Researcher: The target is a carboxypeptidase regulatory-like domain-containing protein from an Acidobacteriota bacterium.

Target sequence: MWNRRRLLACLLLGSSSLWAKKKKKKAAKDENLGLLTGTVFQSSGFSLPGAKVTATAEDDPKVKFETISDGRGEFSFRAPAGAEPGSARRYKVRAEAKGFQPGEKSADVYLAQRTNMNLLLSPEKAQ

Starting nanobody, numbered sequentially: QVQLVESGGGLVQAGGSLRLSCGASGTIFSIYEMGWYRQASGKQRELVASIFLRDIIDYADSVKGRFTISRDNAKNTVYLQMNSLKPEDTAVYYCKADVDIGGRGYDYWGQGTQVTVSS

The two are predicted to dock like this:
């Protein structure tokens, strides 16, 4: 019966080339993170706490993250970036709050870099 | 539909200064954010400086104290004053404008201008 340390040792010592390629691909994906931060604002210029913020990769809808804007209207995600230095992964970022029309905007996330963005929500009563 | 016209790039010696300009035309009243990005060869494009709404300004840590973003509201123009330039500042600099249409943000980019800082 192999324990977790022996499984890790097998992985580190280079199992089959196909299995090692799978592990390398997964590890690169997990290690290719950027920081996506921002603030939800109302069109008045005040920040908007309690907004639901969703980031969805434009190239893969299964890659998505969700959070709630904090007391300053701020949100953050640690999200997969582009696989290579200097490349980005593009996310559609959407904010929703009661009494407001949804707001959305795309953002580019780069490896080991903070991307800051602002989202603007307008009141529903503007109708 | 916003058109962005950039100017001010070029070659400068380390320690020197440049001022980039970006004039906006078209549906400019729907612009809620303008900023400067840069991309060095083989590197990630990064934010340099931005102005959100009237006066919410963000800078990259690497340029704080050296670069200043400003706006001329009468001309719908944003500037990037770049002082104490270093070889590491060499990149293509892009102007970006974010436009709100019906709750959806769209971005528009300038063509980019090369800044080269020689040692």
């Amino acid at each position: 019966m192999w324990n977790r340390r022996r499984l890790l040792a097998c992985l580190l010592l280079g199992s089959s080339s196909l299995w090692a390629k799978k592990k390398k691909k997964k590890a690169a994906k997990d290690e290719n993170l950027g920081l996506l931060t921002g603030t939800v604002f109302q069109s008045s210029g005040f920040s908007l706490p309690g907004a639901k913020v969703t980031a969805t990769a434009e190239d893969d809808p299964k890659v998505k993250f969700e959070t709630i804007s904090d007391g300053r209207g701020e949100f953050s995600f640690r999200a997969p970036a582009g696989a290579e230095p200097g490349s980005a992964r593009r996310y559609k970022v959407r904010a929703e709050a009661k009494g407001f029309q949804p707001g959305e905007k795309s953002a580019d996330v780069y490896l080991a870099q903070r991307t800051n963005m602002n989202l603007l929500l307008s009141p529903e009563k503007a109708q | 539909q916003v058109q962005l016209v950039e100017s001010g790039g070029g070659l400068v010696q380390a320690g020197g200064s440049l001022r980039l300009s970006c004039g906006a035309s078209g549906t400019i009243f729907s612009i809620y954010e303008m900023g400067w990005y840069r991309q060095a060869s083989g590197k990630q494009r990064e934010l340099v400086a931005s102005i959100f709404l009237r006066d919410i300004i963000d800078y990259a840590d690497s340029v704080k104290g050296r670069f200043t973003i400003s706006r001329d509201n009468a001309k719908n123009t944003v500037y990037l004053q770049m002082n104490s330039l270093k070889p590491e500042d060499t990149a293509v600099y892009y102007c970006k404008a974010d436009v709100d249409i019906g709750g959806r943000g769209y971005d528009y980019w300038g063509q980019g201008t090369q800044v080269t800082v020689s040692s």

Modeller: The structures and outcomes here are all computed, with changes in binding inferred from how modelled complexes score rather than from measurements.

Researcher: The first candidate changes D to F at position 100 in CDR3, where the aspartate rests against the target's L120. What happens?

Modeller: It is predicted to improve binding and becomes the template, the design that subsequent edits build on. F100 lies against the target's K105, L119 and L120, a largely greasy surface that probably suits a ring better than a charge. The binder's L53 also reaches target G45, and its D107 pairs with target K105.

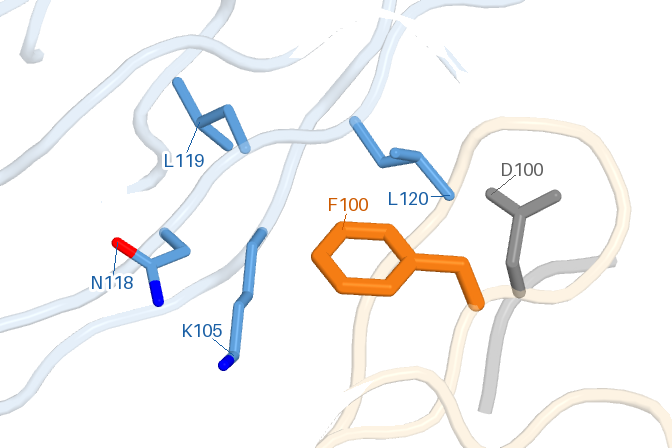
D to F at position 100 near target K105, N118, L119 and L120, with the old side chain gray, the new one orange and target residues blue. In every panel, a dashed line is a polar contact in that particular model; some don't hold up in repeat predictions, and the text doesn't count them.

Researcher: Next come Y to W at position 32 in CDR1, plus I to Y at 56 and D to N at 58 in CDR2. Only Y32 has a steady contact, with target L120.

Modeller: This ranks higher, and all three edits enter the template. W32 spans the target's S43 and L120, Y56 meets F41, and N58 grazes N116. The larger rings plausibly bury more surface, though no single edit can take the credit.

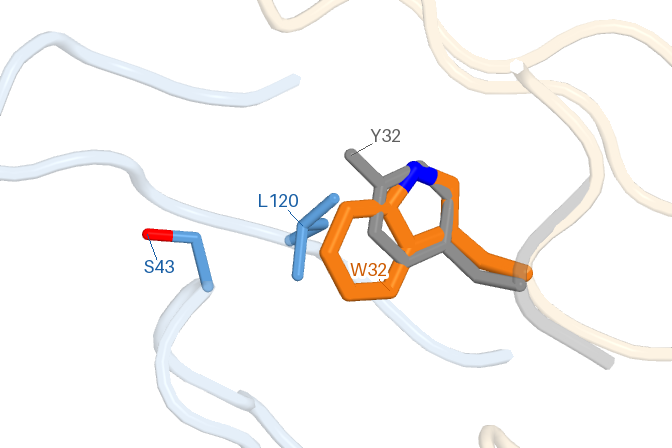
Y to W at position 32, beside target S43 and L120.

Researcher: What about V to S at position 99, a CDR3 residue with no lasting target contact?

Modeller: The candidate is far inferior by the score, and its placement on the target is unreliable. Contacts don't explain this; valine may help shape the loop.

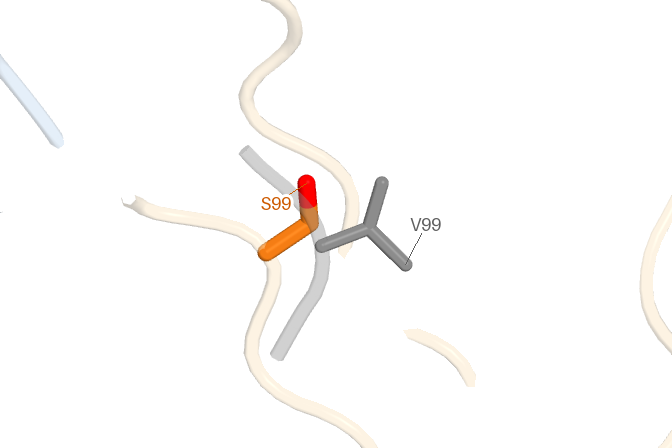
V to S at position 99, overlaid on the template's pose, with no target residue close enough to draw.

Researcher: Suppose V to S at 99 comes with I to T at 28 in CDR1 and Y to W at 56. Of these, only Y56 consistently touches the target, at F41.

Modeller: That ranks lower, so the template stands. W56 stays on F41, while T28 and S99 make no steady contact. The binder's W32 loses target S43, and its R104 stops nestling against target E104. S99 is a suspect, though the drop is smaller than with that edit alone.

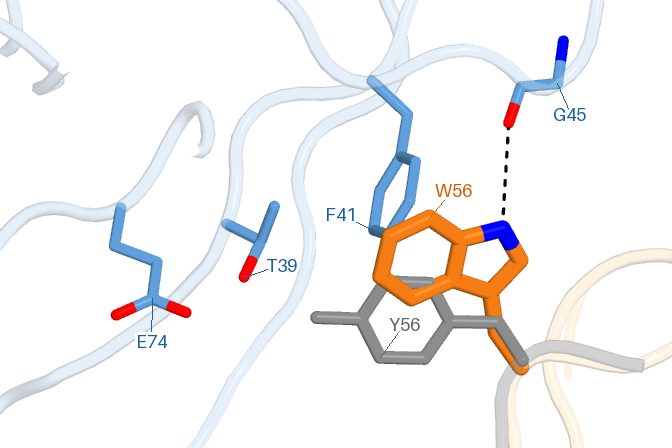
Y to W at position 56, near target T39, F41, G45 and E74.

Researcher: The binder's D98, in CDR3, forms a salt bridge with target K105. How does D to W at position 98 fare?

Modeller: It is expected to be a much weaker binder, with no dependable pose. The charge pair is removed, and tryptophan may simply be too bulky here.

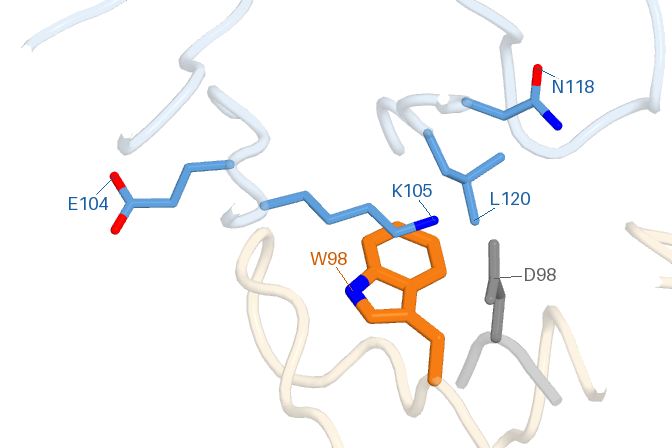
D to W at position 98, near target E104, K105, N118 and L120.

Researcher: Take D to G at position 98 instead, with F to S at 29 in CDR1 and Y to W at 56. D98 pairs with target K105, Y56 sits on F41, and F29 has no regular partner.

Modeller: This set is superior by the score and becomes the template. W56 covers the target's F41 and S47 and hydrogen-bonds to the G45 backbone, using a ring that offers both surface and an NH donor. S29 and G98 have no stable contacts, and the binder's Q44 leaves target G86. The binder's E33 and F100 now engage K105, so D98's salt bridge appears dispensable, and bulk better explains the tryptophan result at 98. Credit can't be divided among the edits.

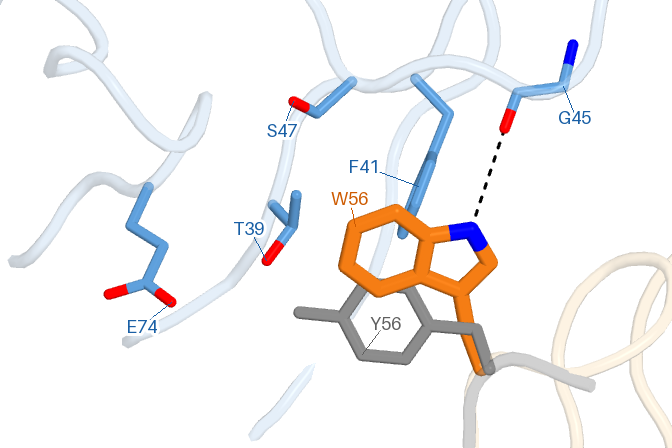
Y to W at position 56, among target T39, F41, G45, S47 and E74.

Researcher: Now L to P at position 53 in CDR2, with G to A at 105 and Y to L at 106 in CDR3. L53 leans on target F41 and G45, G105 makes a backbone-to-backbone hydrogen bond with target E104, and Y106 brushes target K105.

Modeller: Together they are predicted to impair binding severely, and no credible pose emerges. Proline and alanine both restrict the backbone and could distort their loops, but the culprit isn't isolated.

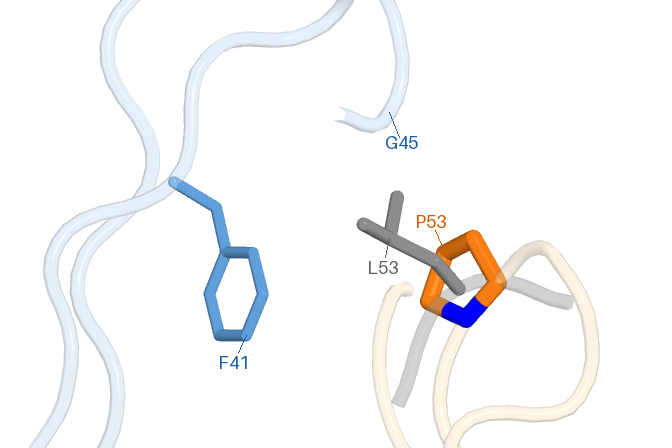
L to P at position 53, overlaid on the template's pose near target F41 and G45.

Researcher: Consider W to E at position 32, W to V at 56 and F to T at 100. On the target, W32 touches S43 and L120; W56 touches F41, G45 and S47; and F100 touches K105, L119 and L120.

Modeller: The candidate ranks far lower. E32 keeps only L120, V56 only F41, and T100 just skims L120. The binder's Q44 regains target G86, but its E33 loses a hydrogen bond to N118. Smaller side chains probably cannot cover what the rings did.

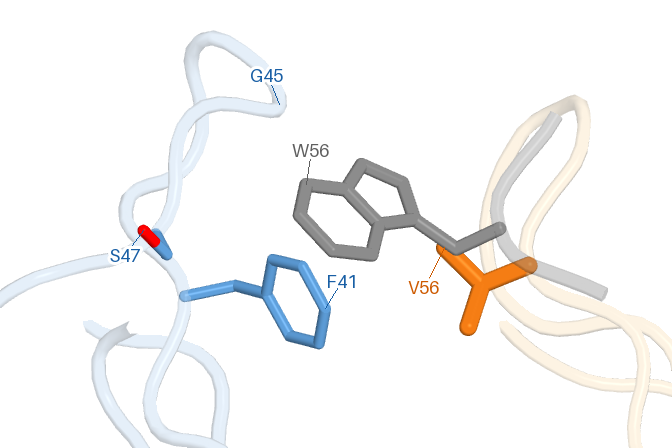
W to V at position 56, beside target F41, G45 and S47.

Researcher: In CDR3, R104 lies along the target's E104 and forms a salt bridge with it. What does R to Y at position 104 do?

Modeller: It ranks about level, and the template keeps arginine. Tyrosine still lies against E104 without the salt bridge, suggesting that this charge pair isn't essential.

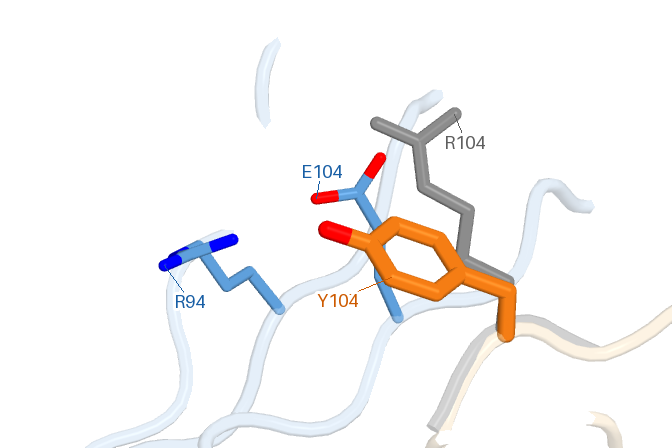
R to Y at position 104, near target R94 and E104.

Researcher: And F to L at position 52 in CDR2, where the ring contacts target F41 and N118?

Modeller: A weaker binder is expected. L52 retains both partners, but its neighbours rearrange: the binder's W32 trades target S43 for F41, N118 and L119, and its F100 loses target K105. The flat ring may fill this space better than a branched chain.

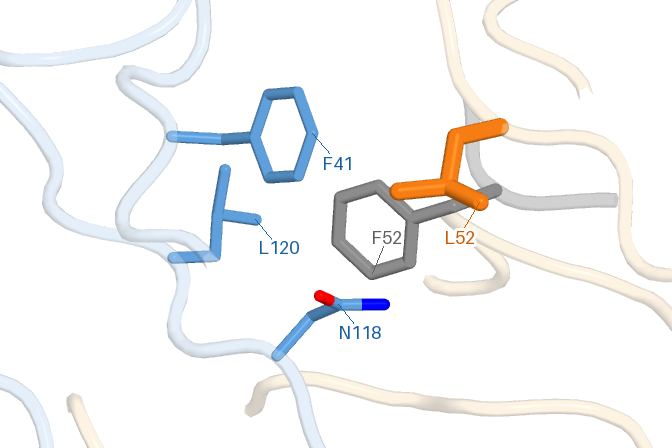
F to L at position 52, near target F41, N118 and L120.

Researcher: Within CDR3, take F to L at position 100, G to T at 103 and D to E at 107. F100 covers target K105, L119 and L120, G103 bonds backbone to backbone with target E104, and D107 pairs with target K105.

Modeller: By the score this is greatly inferior, and the docking is uncertain. Ring packing, backbone freedom and salt-bridge geometry could each suffer, and their effects can't be separated.

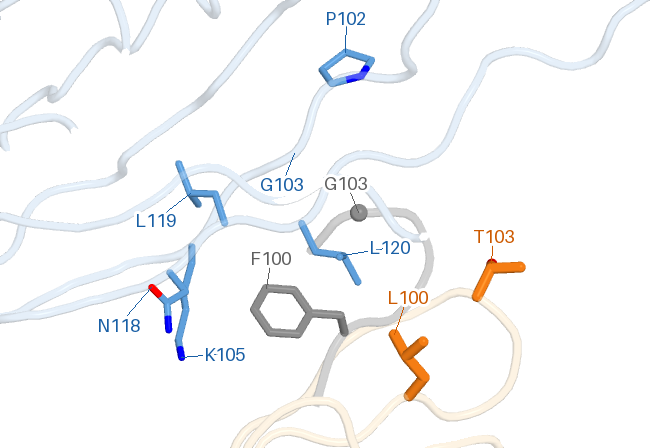
F to L at position 100 and G to T at 103, overlaid on the template's pose near target P102, G103, K105, N118, L119 and L120.

Researcher: What if F to L at 100 is paired with Y to W at 106? F100 has those same partners, and Y106 only grazes target K105.

Modeller: Binding is predicted to be heavily impaired, with no trustworthy pose. Leucine at 100 is shared with the previous candidate, which casts suspicion on it without clearing tryptophan.

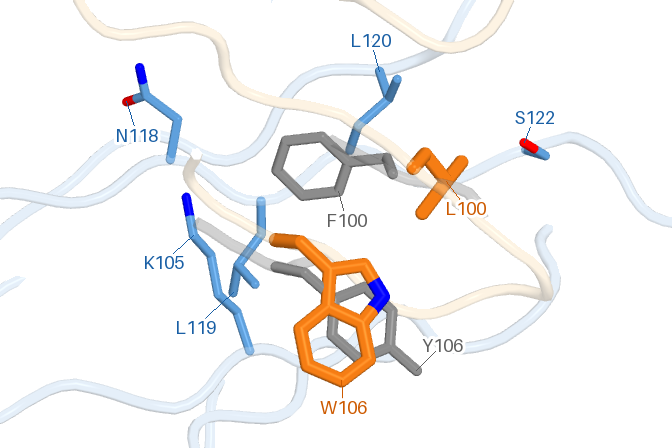
F to L at position 100 and Y to W at 106, near target K105, N118, L119, L120 and S122.

Researcher: Back at the binder's F52, against target F41 and N118, how about F to N at position 52?

Modeller: It ranks much lower and finds no convincing placement. Leucine cost less, so the site seems to need nonpolar bulk, preferably aromatic.

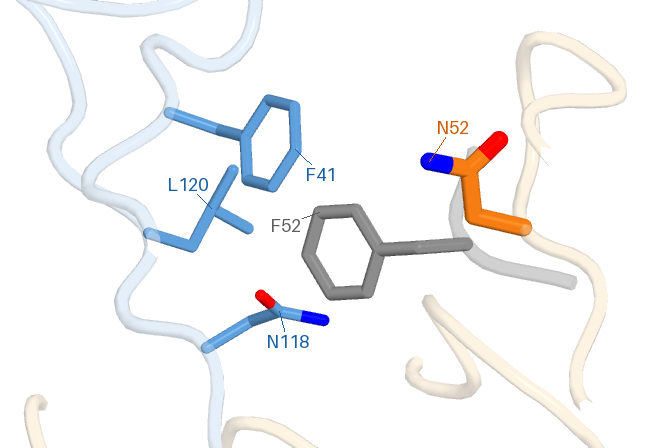
F to N at position 52, overlaid on the template's pose near target F41, N118 and L120.

Researcher: Next are E to N at position 33 in CDR1 and G to Q at 105. E33 pairs with target K105 and hydrogen-bonds to N118, while G105 bonds to the target's E104 backbone.

Modeller: This should be a far weaker binder by the prediction, which settles on no firm pose. Losing the acid or crowding the backbone pairing could each be responsible.

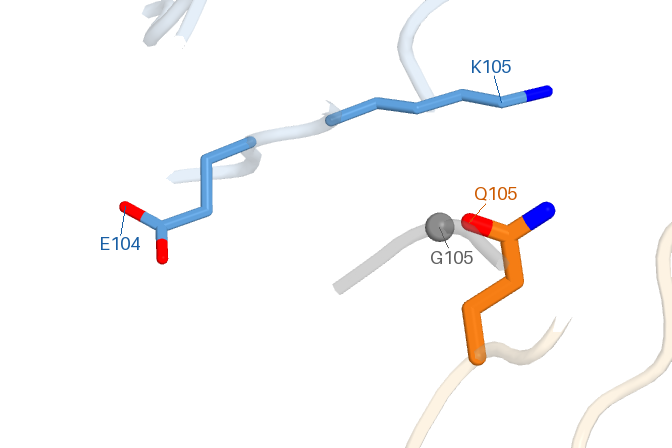
G to Q at position 105, overlaid on the template's pose near target E104 and K105.

Researcher: Another candidate has I to T at position 28 and K to Q at 96 in CDR3. I28 has no persistent contact, and K96 sits near the target's likewise positive K105.

Modeller: It is expected to be a stronger binder, and both edits join the template. T28 stays off the interface, and Q96 lightly touches K105. The binder's L47 and N58 engage target N116, and its Q44 returns to G86. Relief of charge repulsion is the likeliest reason, though that edit isn't isolated.

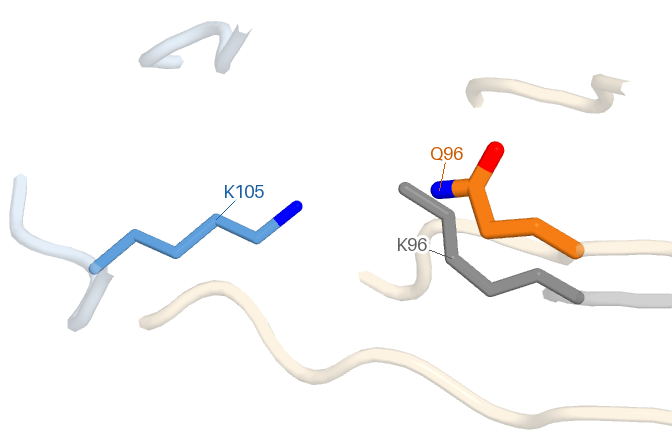
K to Q at position 96, beside target K105.

Researcher: What about G to D at position 105 alone, where the binder's backbone bonds to target E104?

Modeller: That is predicted to impair binding sharply, leaving the pose in doubt. Aspartate could repel E104, but candidates with neutral alanine or glutamine here also fell steeply, alongside other edits. The common explanation may be that this backbone pairing needs glycine.

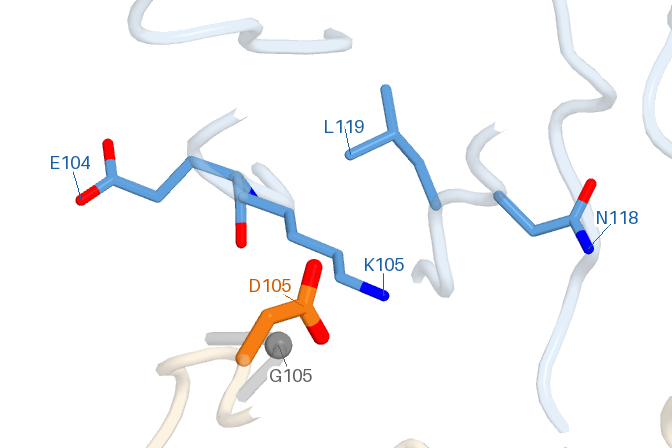
G to D at position 105, overlaid on the template's pose near target E104, K105, N118 and L119.

Researcher: Now N to Q at position 58 and G to N at 103. N58 hydrogen-bonds to target N116, and the binder's G103 to the target's E104 backbone.

Modeller: The pair is inferior by the score. Both bonds survive, and N103 adds packing and a hydrogen bond to the backbone of target P102, but the binder's F100 loses target N118. The new contact may nudge CDR3 out of place, although Q58 could also contribute.

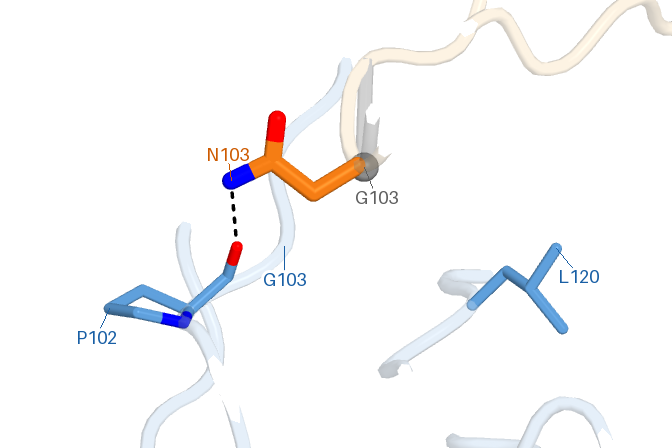
G to N at position 103, near target P102, G103 and L120.

Researcher: And F to L at position 100 by itself? In this template the ring contacts target K105, N118, L119 and L120.

Modeller: It ranks far lower, without a reliable pose. This edit could therefore account for both earlier drops involving it. Being hydrophobic seems insufficient; the patch apparently needs the ring's breadth.

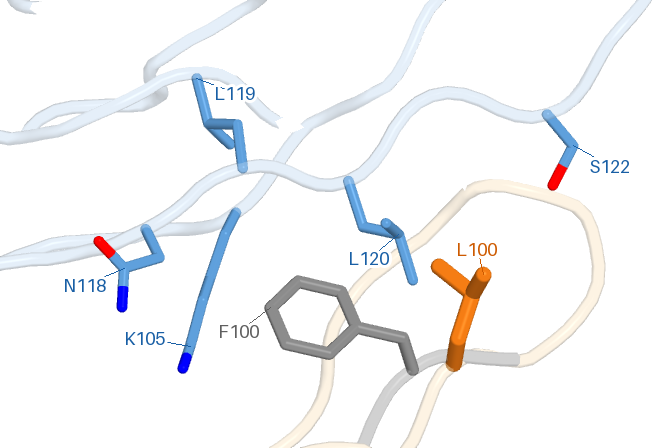
F to L at position 100, near target K105, N118, L119, L120 and S122.

Researcher: Which design comes out best overall?

Modeller: The current template, which ranks far higher than the start and has a confidently predicted interface. It carries T28, S29, W32, W56, N58, Q96, G98 and F100.

Its sequence is: QVQLVESGGGLVQAGGSLRLSCGASGTTSSIWEMGWYRQASGKQRELVASIFLRDWINYADSVKGRFTISRDNAKNTVYLQMNSLKPEDTAVYYCQAGVFIGGRGYDYWGQGTQVTVSS

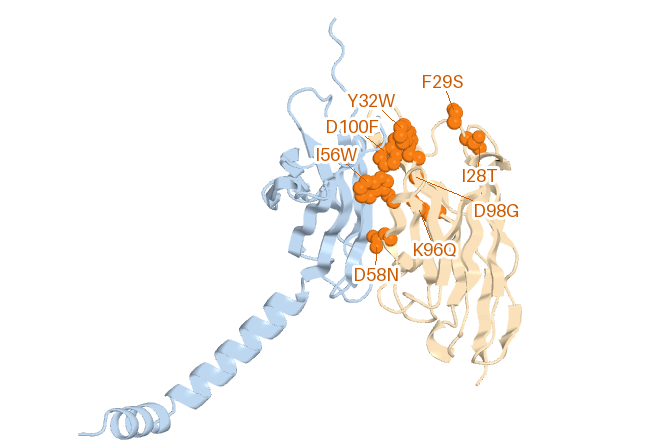
The final complex, with the target pale blue, the binder pale orange and side chains that differ from the start as orange spheres.

Researcher: So what does this target want from a binder?

Modeller: The predictions favor aromatic cover around the target's F41 and its N118 to L120 stretch. The clearest cases are phenylalanines at binder positions 100 and 52, where even leucine falls short. Tryptophans at 32 and 56 are supported only by combined edits.

Around target K105, they favor the binder's acidic E33 and D107, a neutral residue at 96 and little bulk at 98. Along target E104, they favor glycines at binder positions 103 and especially 105 for backbone pairing, while 104 accepts arginine or tyrosine. The binder's N58 and framework L47 meet target N116, and its Q44 and R45 hold the edge near target Q113.

They argue against shrinking the interface rings, making 52 polar, adding a side chain at 105, or putting serine at 99, even though the valine there makes no steady contact with the target.